# Reading a minibinder's interface with a ModE-family regulator

The target was a putative ModE-family transcriptional regulator from Anaerococcus, possibly just one domain of it. Its binding site posed a mixed chemical problem: nonpolar helix surface lay among acidic side chains, with basic residues and exposed backbone nearby. A binder covering such a surface must displace water without leaving the polar groups short of partners.

Target sequence: MKKYKAKIKLVIKSDRTNFYGPGINELLLLIDEYQSTKEAAGAMGLSYSKALKIIKRCERELGFDIIKSQRGGADGGKSILTDEGRKIMTAYKDFNNEVNEDLEEKFNKYFSFLDKN

Starting minibinder, 74 residues: DPRRRFDEAKDKSRDTAQRFYRANRERRGDDDDDDDDGVSGRPEFESDEDAFAFFRARYEFREALREQRAAEEQ

In silico complex, binder last:
């Protein structure tokens, strides 16, 4: 297989802070899948309070909610993605995929001399 | 007791997936950096067997949750 490859961690930031990267994107994916912030956090080994903290930081920097509770349901309260949250999660996935494709191509372009011969 | 076995299966599936996330966080080192969102993303797998075990555990946990919710609506 390949001897070498480049690796990056794609993080979105404001002027104040980093607020969206691979971790929160995975958390949103699990919230969407489990419809529960608590269960999603638990599955990732995060405390519920830590999960809420990173979600709130992200929502503060974006200026809109990405998670909402489903009130008044027979289920007693589900966590679901807002439409905006789903847009962000989808956009990040596509953005990250394209960046990593470009990264691989450019690494090969500039570092092919490391393959010797 | 079926209820006890259900709860035990749910916990086991969650714990299995959690181990992969924890192992990935430890391999990457500074995954709690202040410049980061503070959370590691999707695990990288050393083998196809590990990847299969991870996604199977997540599937089983999702199904356990769905069954629990269906029973509670009964």
């Amino acid at each position: 297989m390949k001897k070498y490859k480049a690796k990056i961690k794609l993080v979105i930031k404001s002027d104040r802070t980093n607020f969206y990267g691979p971790g929160i994107n995975e958390l949103l994916l699990l919230i969407d899948e489990y419809q529960s912030t608590k269960e999603a956090a638990g599955a990732m080994g995060l405390s519920y309070s830590k999960a809420l903290k990173i979600i709130k930081r992200c929502e503060r920097e974006l200026g809109f909610d990405i998670i909402k509770s489903q009130r008044g349901g027979a289920d007693g309260g589900k966590s679901i993605l807002t439409d905006e949250g789903r847009k962000i999660m989808t956009a990040y996935k596509d953005f990250n995929n394209e960046v990593n494709e470009d990264l691989e191509e450019k690494f090969n372009k500039y570092f092919s001399f490391l393959d010797k011969n | 007791d079926p209820r006890r076995r259900f709860d035990e299966a749910k916990d086991k599936s969650r714990d299995t997936a959690q181990r992969f996330y924890r192992a990935n966080r430890e391999r990457r080192g500074d995954d709690d950096d202040d410049d980061d969102d503070g959370v590691s993303g999707r695990p990288e797998f050393e083998s196809d067997e590990d990847a299969f075990a991870f996604f199977r555990a997540r599937y089983e946990f999702r199904e356990a949750l769905r069954e629990q919710r269906a029973a509670e609506e009964q």

The binder met the target with helix 1, helix 2 and an aspartate-rich loop between them. Each mutant was compared with the parent sequence, the best design up to that point, and every swap was in the binder. Nothing was measured in a lab: the structures were computed, and each effect was judged by how a prediction model rated the interface.

## 1. D37L and F61L

Together, D37L and F61L were predicted to be helpful. In the binder's loop, D37 had only grazed the target, whereas leucine lay against target F19, I54 and R57. On helix 2, position 61 kept its contact with target Y34 and exchanged E39 for E33. The added nonpolar packing may have helped, but neither swap could be credited alone. Both were carried forward.

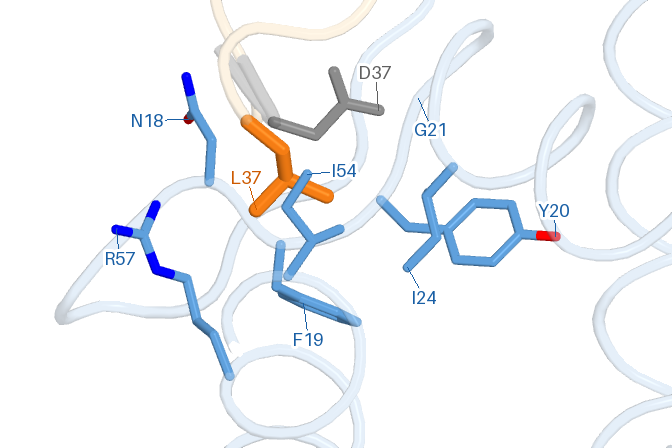
D37L near target F19, I54 and R57, with the old side chain gray, the new one orange and target residues blue. Each close-up shows one of several predicted models, with close polar atoms joined by dashes; a bond that most other predictions lack is treated as absent in the text.

## 2. L37R

L37R left predicted binding about the same. Arginine still touched target I54, but lost F19 and brought its positive charge near target R57. This loop position evidently did not require leucine, perhaps because arginine's hydrocarbon stem can also pack. The parent sequence kept L37.

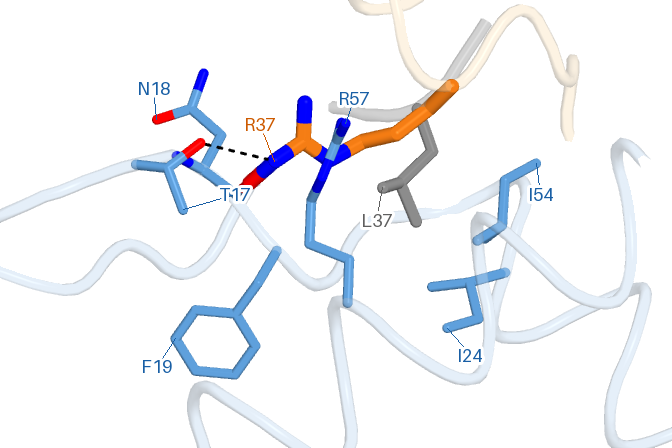
L37R beside target F19, I54 and R57.

## 3. A17F

A17F gave a predicted gain. Alanine on helix 1 had reached only target A43, while the phenyl ring spanned L30, Y34 and A43, probably covering nonpolar surface that a methyl group left open. The binder also shifted, bringing its F6 against target Y34 and Q35. F17 was retained.

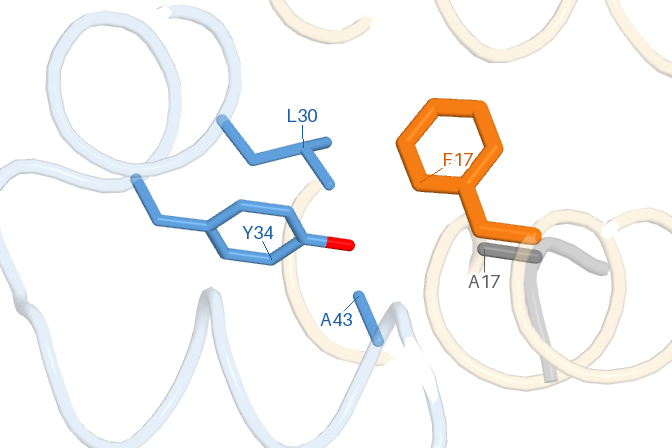
A17F among target L30, Y34 and A43.

## 4. D7Q and Q68Y

With D7Q and Q68Y, predicted binding was stronger. Neither original residue had a consistent partner. On helix 1, Q7 now hydrogen-bonded to target E39, and on helix 2, Y68 rested on target D75 and hydrogen-bonded to it. Each offered a donor to a carboxylate, so either could have contributed. Both joined the parent sequence.

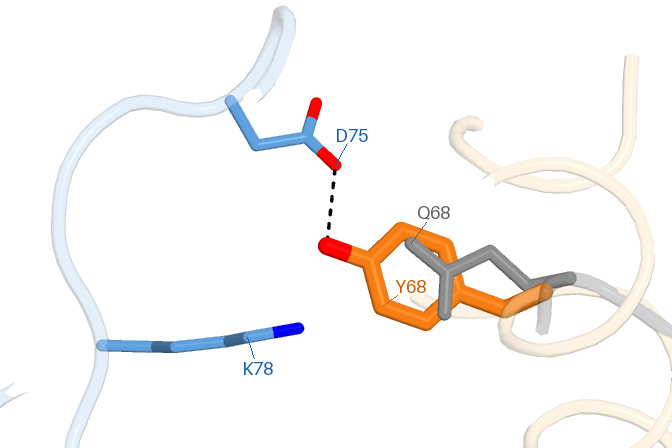
Q68Y beside target D75 and K78.

## 5. D32E and D35H

The loop swaps D32E and D35H were predicted to be harmless, though no improvement. Position 32 lost its salt bridge to target K50, and position 35 its bridge to target R57. Histidine kept the backbone hydrogen bond with target G23 and lay along N18, F19 and Y20, which may have compensated. Neither swap was kept.

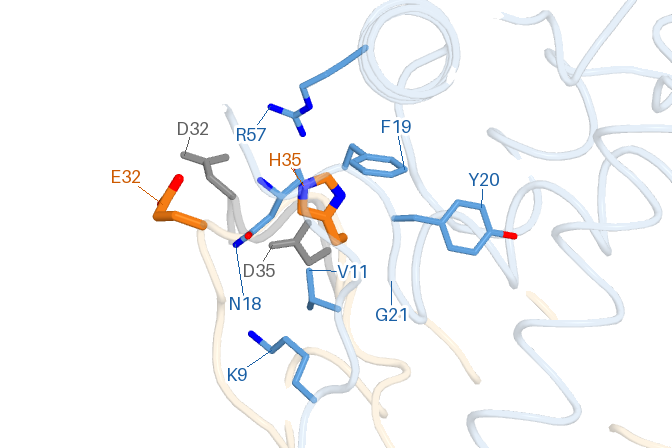
D35H and D32E with target K9, N18, F19, Y20 and R57.

## 6. F6Q and D33E

Combining F6Q with D33E produced a predicted loss. On helix 1, ring packing against target Y34 and Q35 gave way to a hydrogen bond with Q35. In the loop, a salt bridge to target K9 dwindled to a glancing contact. The binder also moved, and the cost could not be assigned to either swap. Both were dropped.

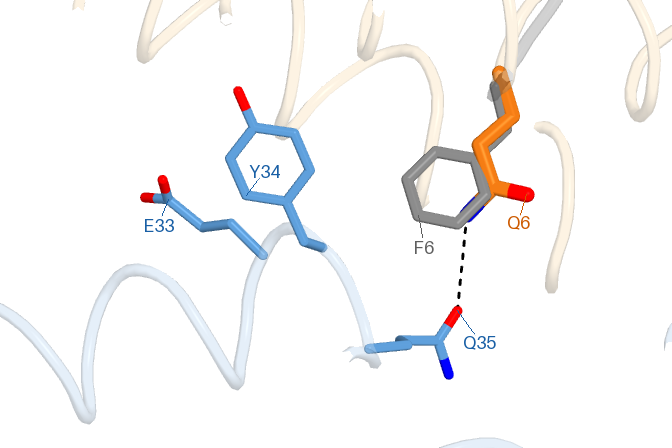
F6Q beside target E33, Y34 and Q35.

## 7. F17R and R58K

The mutant carrying F17R and R58K was a poorer predicted binder. Binder R17 still reached target L30 and A43 and paired with E33, but lost Y34. On helix 2, the shorter K58 failed to preserve arginine's salt bridges to target E26 and E33. Either the missing ring or the missing bridges could explain the result, and the parent sequence stood.

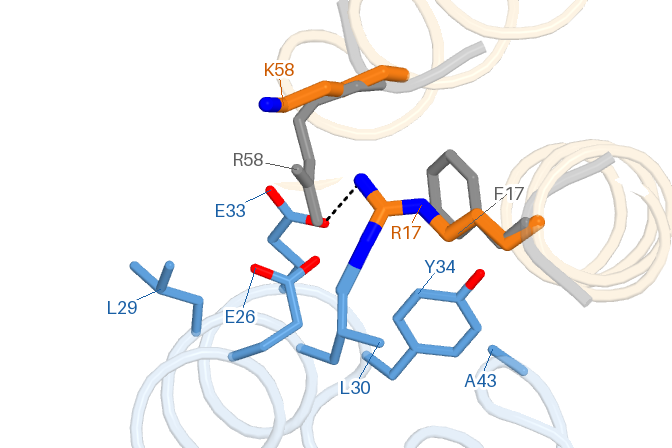
F17R and R58K with target E26, L30, E33, Y34 and A43.

## 8. D35N and V39T

D35N with V39T was predicted to be neutral. Binder N35 kept its contact with target V11 and backbone bond to G23, but gave up the bonds to N18 and R57. Binder T39, similar in shape to valine, stayed against target E26 and added hydrogen bonds to the backbone of P22 and G23. Gains and losses may have cancelled, and neither swap was adopted.

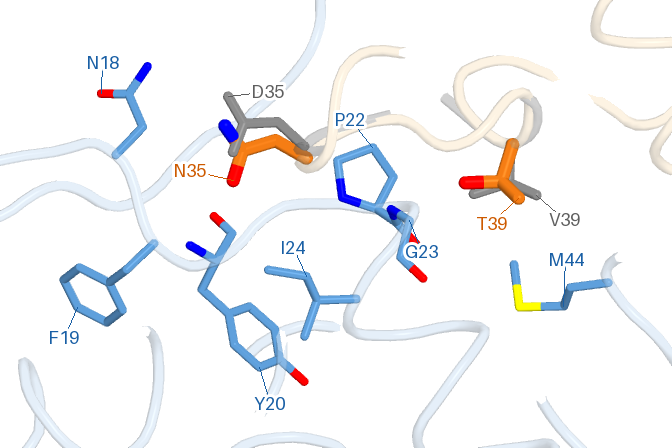
D35N and V39T near target N18, P22 and G23.

## 9. Y21K and D35E

Predicted binding was far weaker after Y21K and D35E. Binder Y21 had hydrogen-bonded to target E26 and nestled against E26, L30 and M44; lysine found no lasting partner. Binder E35 only brushed target N18, and the binder repositioned. Earlier tolerance at position 35 made the lost tyrosine the likelier cause, although glutamate was not tested alone. Both swaps were discarded.

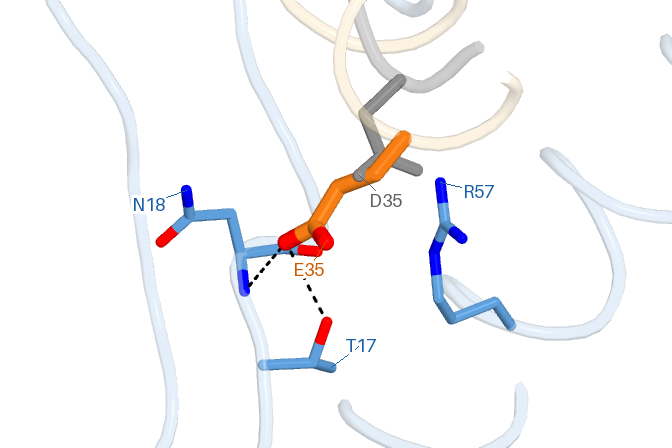
D35E near target T17, N18 and R57, with the old binder overlaid on the new pose.

## 10. G38I

G38I caused a large predicted loss. Glycine had made no consistent contact, while isoleucine touched target F19 and Y20 and formed a backbone hydrogen bond with G23. However, binder D33 lost target K9, and binder D35 lost target V11 and N18. Glycine allows backbone angles that isoleucine resists, so it may have let its loop neighbours reach their partners. G38 stayed.

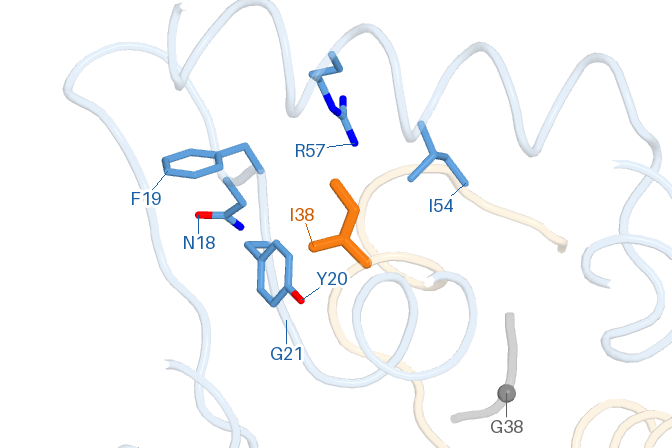
G38I near target F19 and Y20, with the old binder superimposed on the new pose.

## 11. K10R

K10R was predicted to be harmful. On helix 1, arginine preserved lysine's packing against target Y34 and its hydrogen bond to that residue's backbone, but lost the packing and salt bridge with E39. Binder R14 paired with target E39 instead, without rescuing the mutant. Side-chain geometry appeared to matter beyond charge, and lysine was kept.

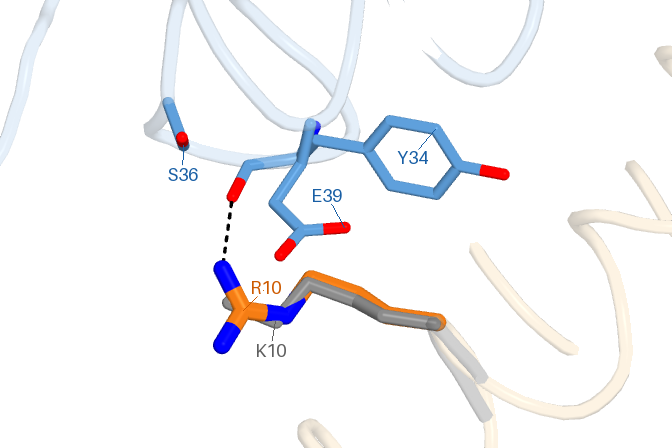
K10R beside target Y34, S36 and E39.

## 12. K10L

K10L made a far poorer predicted binder. The model could not place this mutant reliably, so its contacts were unknown. Leucine's side chain can supply neither the salt bridge to target E39 nor the hydrogen bond to target Y34, a plausible reason for faring worse than arginine. The parent sequence was unchanged.

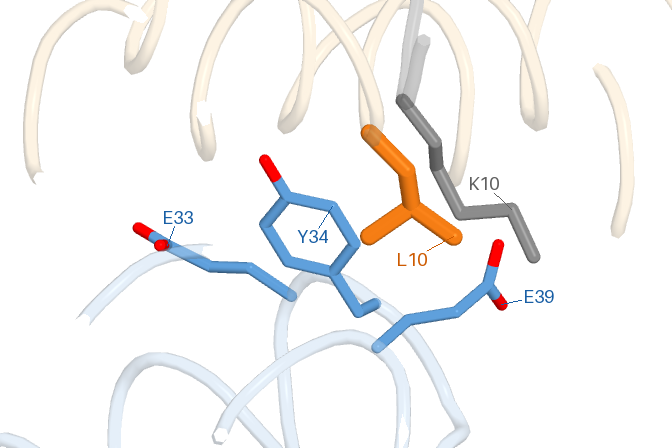
K10L near target E33, Y34 and E39, with the mutant placed on the earlier design's pose.

## 13. S40N

S40N strengthened predicted binding. Like serine, asparagine sat against target K9 and P22, but it also hydrogen-bonded to the backbone of target I8. The longer amide side chain probably reached a partner that the hydroxyl could not. This loop swap entered the parent sequence.

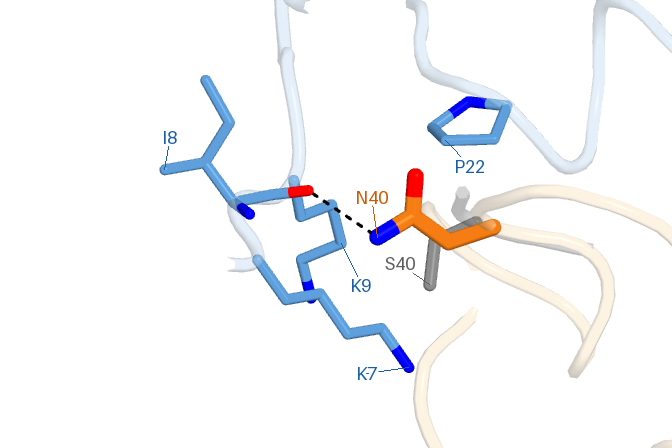
S40N beside target K7, I8, K9 and P22.

## 14. G38I

G38I, now made alongside binder N40, brought a predicted loss. Isoleucine contacted target N18, F19 and Y20 and bonded to the G23 backbone, while binder D35 again let go of target V11 and N18. The repeat suggested that isoleucine won its contacts at a neighbour's expense. It was not kept.

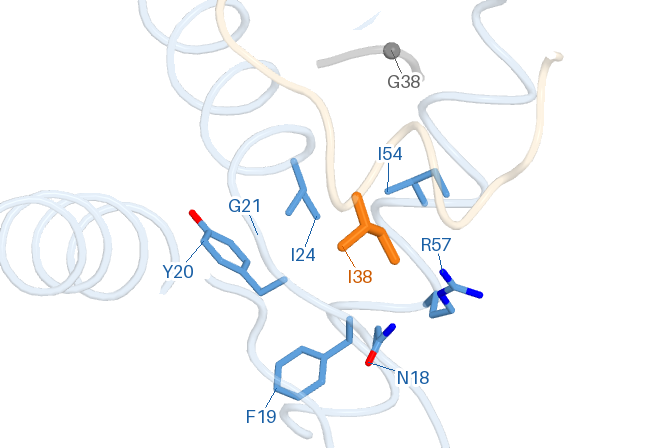
G38I near target N18, F19 and Y20, with the old binder aligned to the new pose.

## 15. L61H

L61H was predicted to be very harmful. Leucine had rested against target E33 and Y34; histidine kept Y34 and hydrogen-bonded to E39. The binder shifted, its F6 left target Y34 and Q35, and its K10 lost the bond to the target Y34 backbone. A polar ring on helix 2 thus seemed to unsettle helix 1 as well. L61 remained.

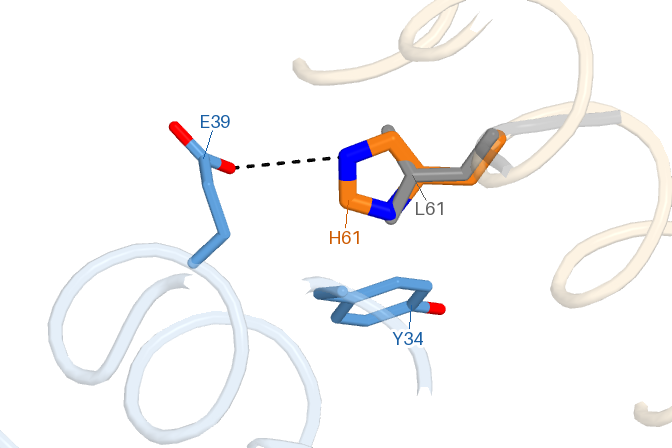
L61H beside target Y34 and E39, with the old binder overlaid on the new pose.

## 16. G38I and V39E

Pairing G38I with V39E weakened predicted binding. Binder I38 spread across target N18, F19, Y20, I54 and R57, and binder D35 once more lost target V11 and N18. At position 39, valine's packing on target P22 and E26 gave way to faint contacts. Since G38I was unfavorable alone, glutamate's share was unclear. Neither was carried forward.

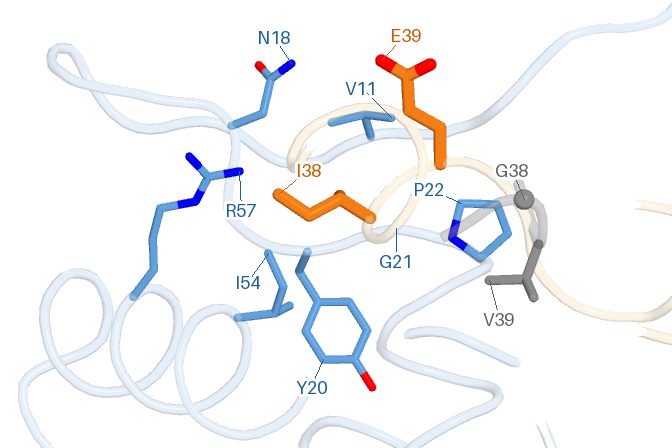
G38I and V39E near target N18, Y20, P22, I54 and R57, with the old binder fitted to the new pose.

## 17. V39E

On its own, V39E was a predicted loss. Glutamate only skimmed target P22 and G23, and binder D35 and D36 lost their backbone hydrogen bonds to target G23. An acid was probably ill suited to valine's place beside target E26, where uncharged threonine had been tolerated in a paired swap. Valine stayed.

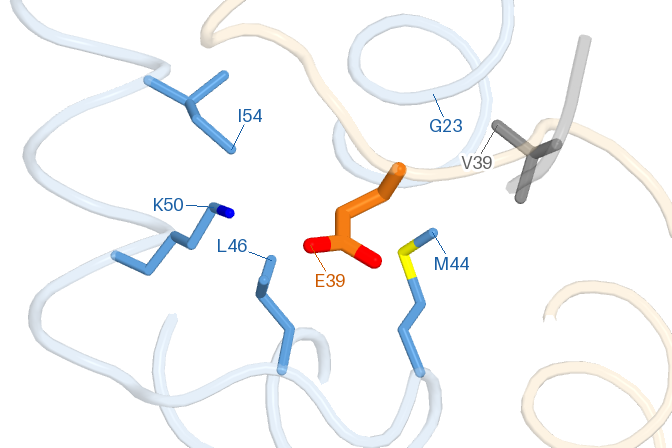
V39E near target G23, M44 and L46, with the old binder superimposed on the new pose.

## 18. V39G and N40S

V39G together with N40S left predicted binding far weaker. Binder G39 made a backbone hydrogen bond with target G23 but had no side chain to pack, and binder S40 lost the bond to target I8. The pose changed, separating binder F17 from target Y34. N40S undid an earlier gain and glycine may have loosened the loop, but their shares were unresolved. Both were rejected.

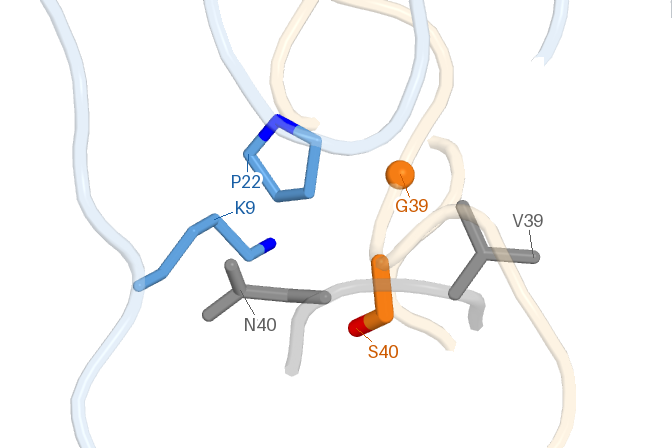
V39G and N40S near target K9 and P22, with the old binder aligned to the new pose.

## The final design

The best design was mutant 13, which carried D7Q, A17F, D37L, S40N, F61L and Q68Y. It was a far better predicted binder than the start, and its interface was modelled with confidence.

Final sequence: DPRRRFQEAKDKSRDTFQRFYRANRERRGDDDDDDDLGVNGRPEFESDEDAFAFFRARYELREALREYRAAEEQ

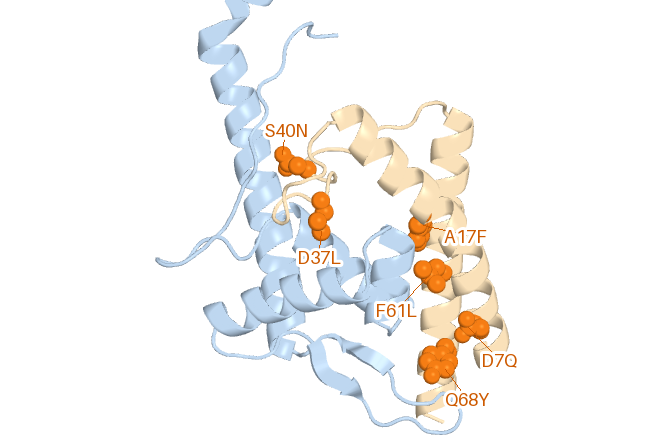
The whole final complex, with the target pale blue, the binder pale orange and side chains that differ from the start as orange spheres.

## What this target wants from a binder

The predictions favored nonpolar cover over target L30, Y34, A43 and M44. An aromatic ring at binder position 17 had the most direct support, while the case for binder F6 and Y21 came from paired swaps. At position 61, leucine was much preferred to histidine.

Around that patch, they favored well-placed partners for the target's acids, most clearly binder K10 for target E39. Binder R58 paired with target E26 and E33, and binder Y68 with target D75, though neither position was tested alone.

In the binder's loop, they favored glycine at 38, a compact uncharged side chain at 39, and asparagine at 40 to reach the target backbone. Positions 35 and 37 accepted some variety. The changes to avoid were isoleucine at 38, glutamate at 39, histidine at 61, and arginine or leucine at 10. Several of these made new contacts while neighbours lost theirs, so each swap is best judged across the whole predicted interface.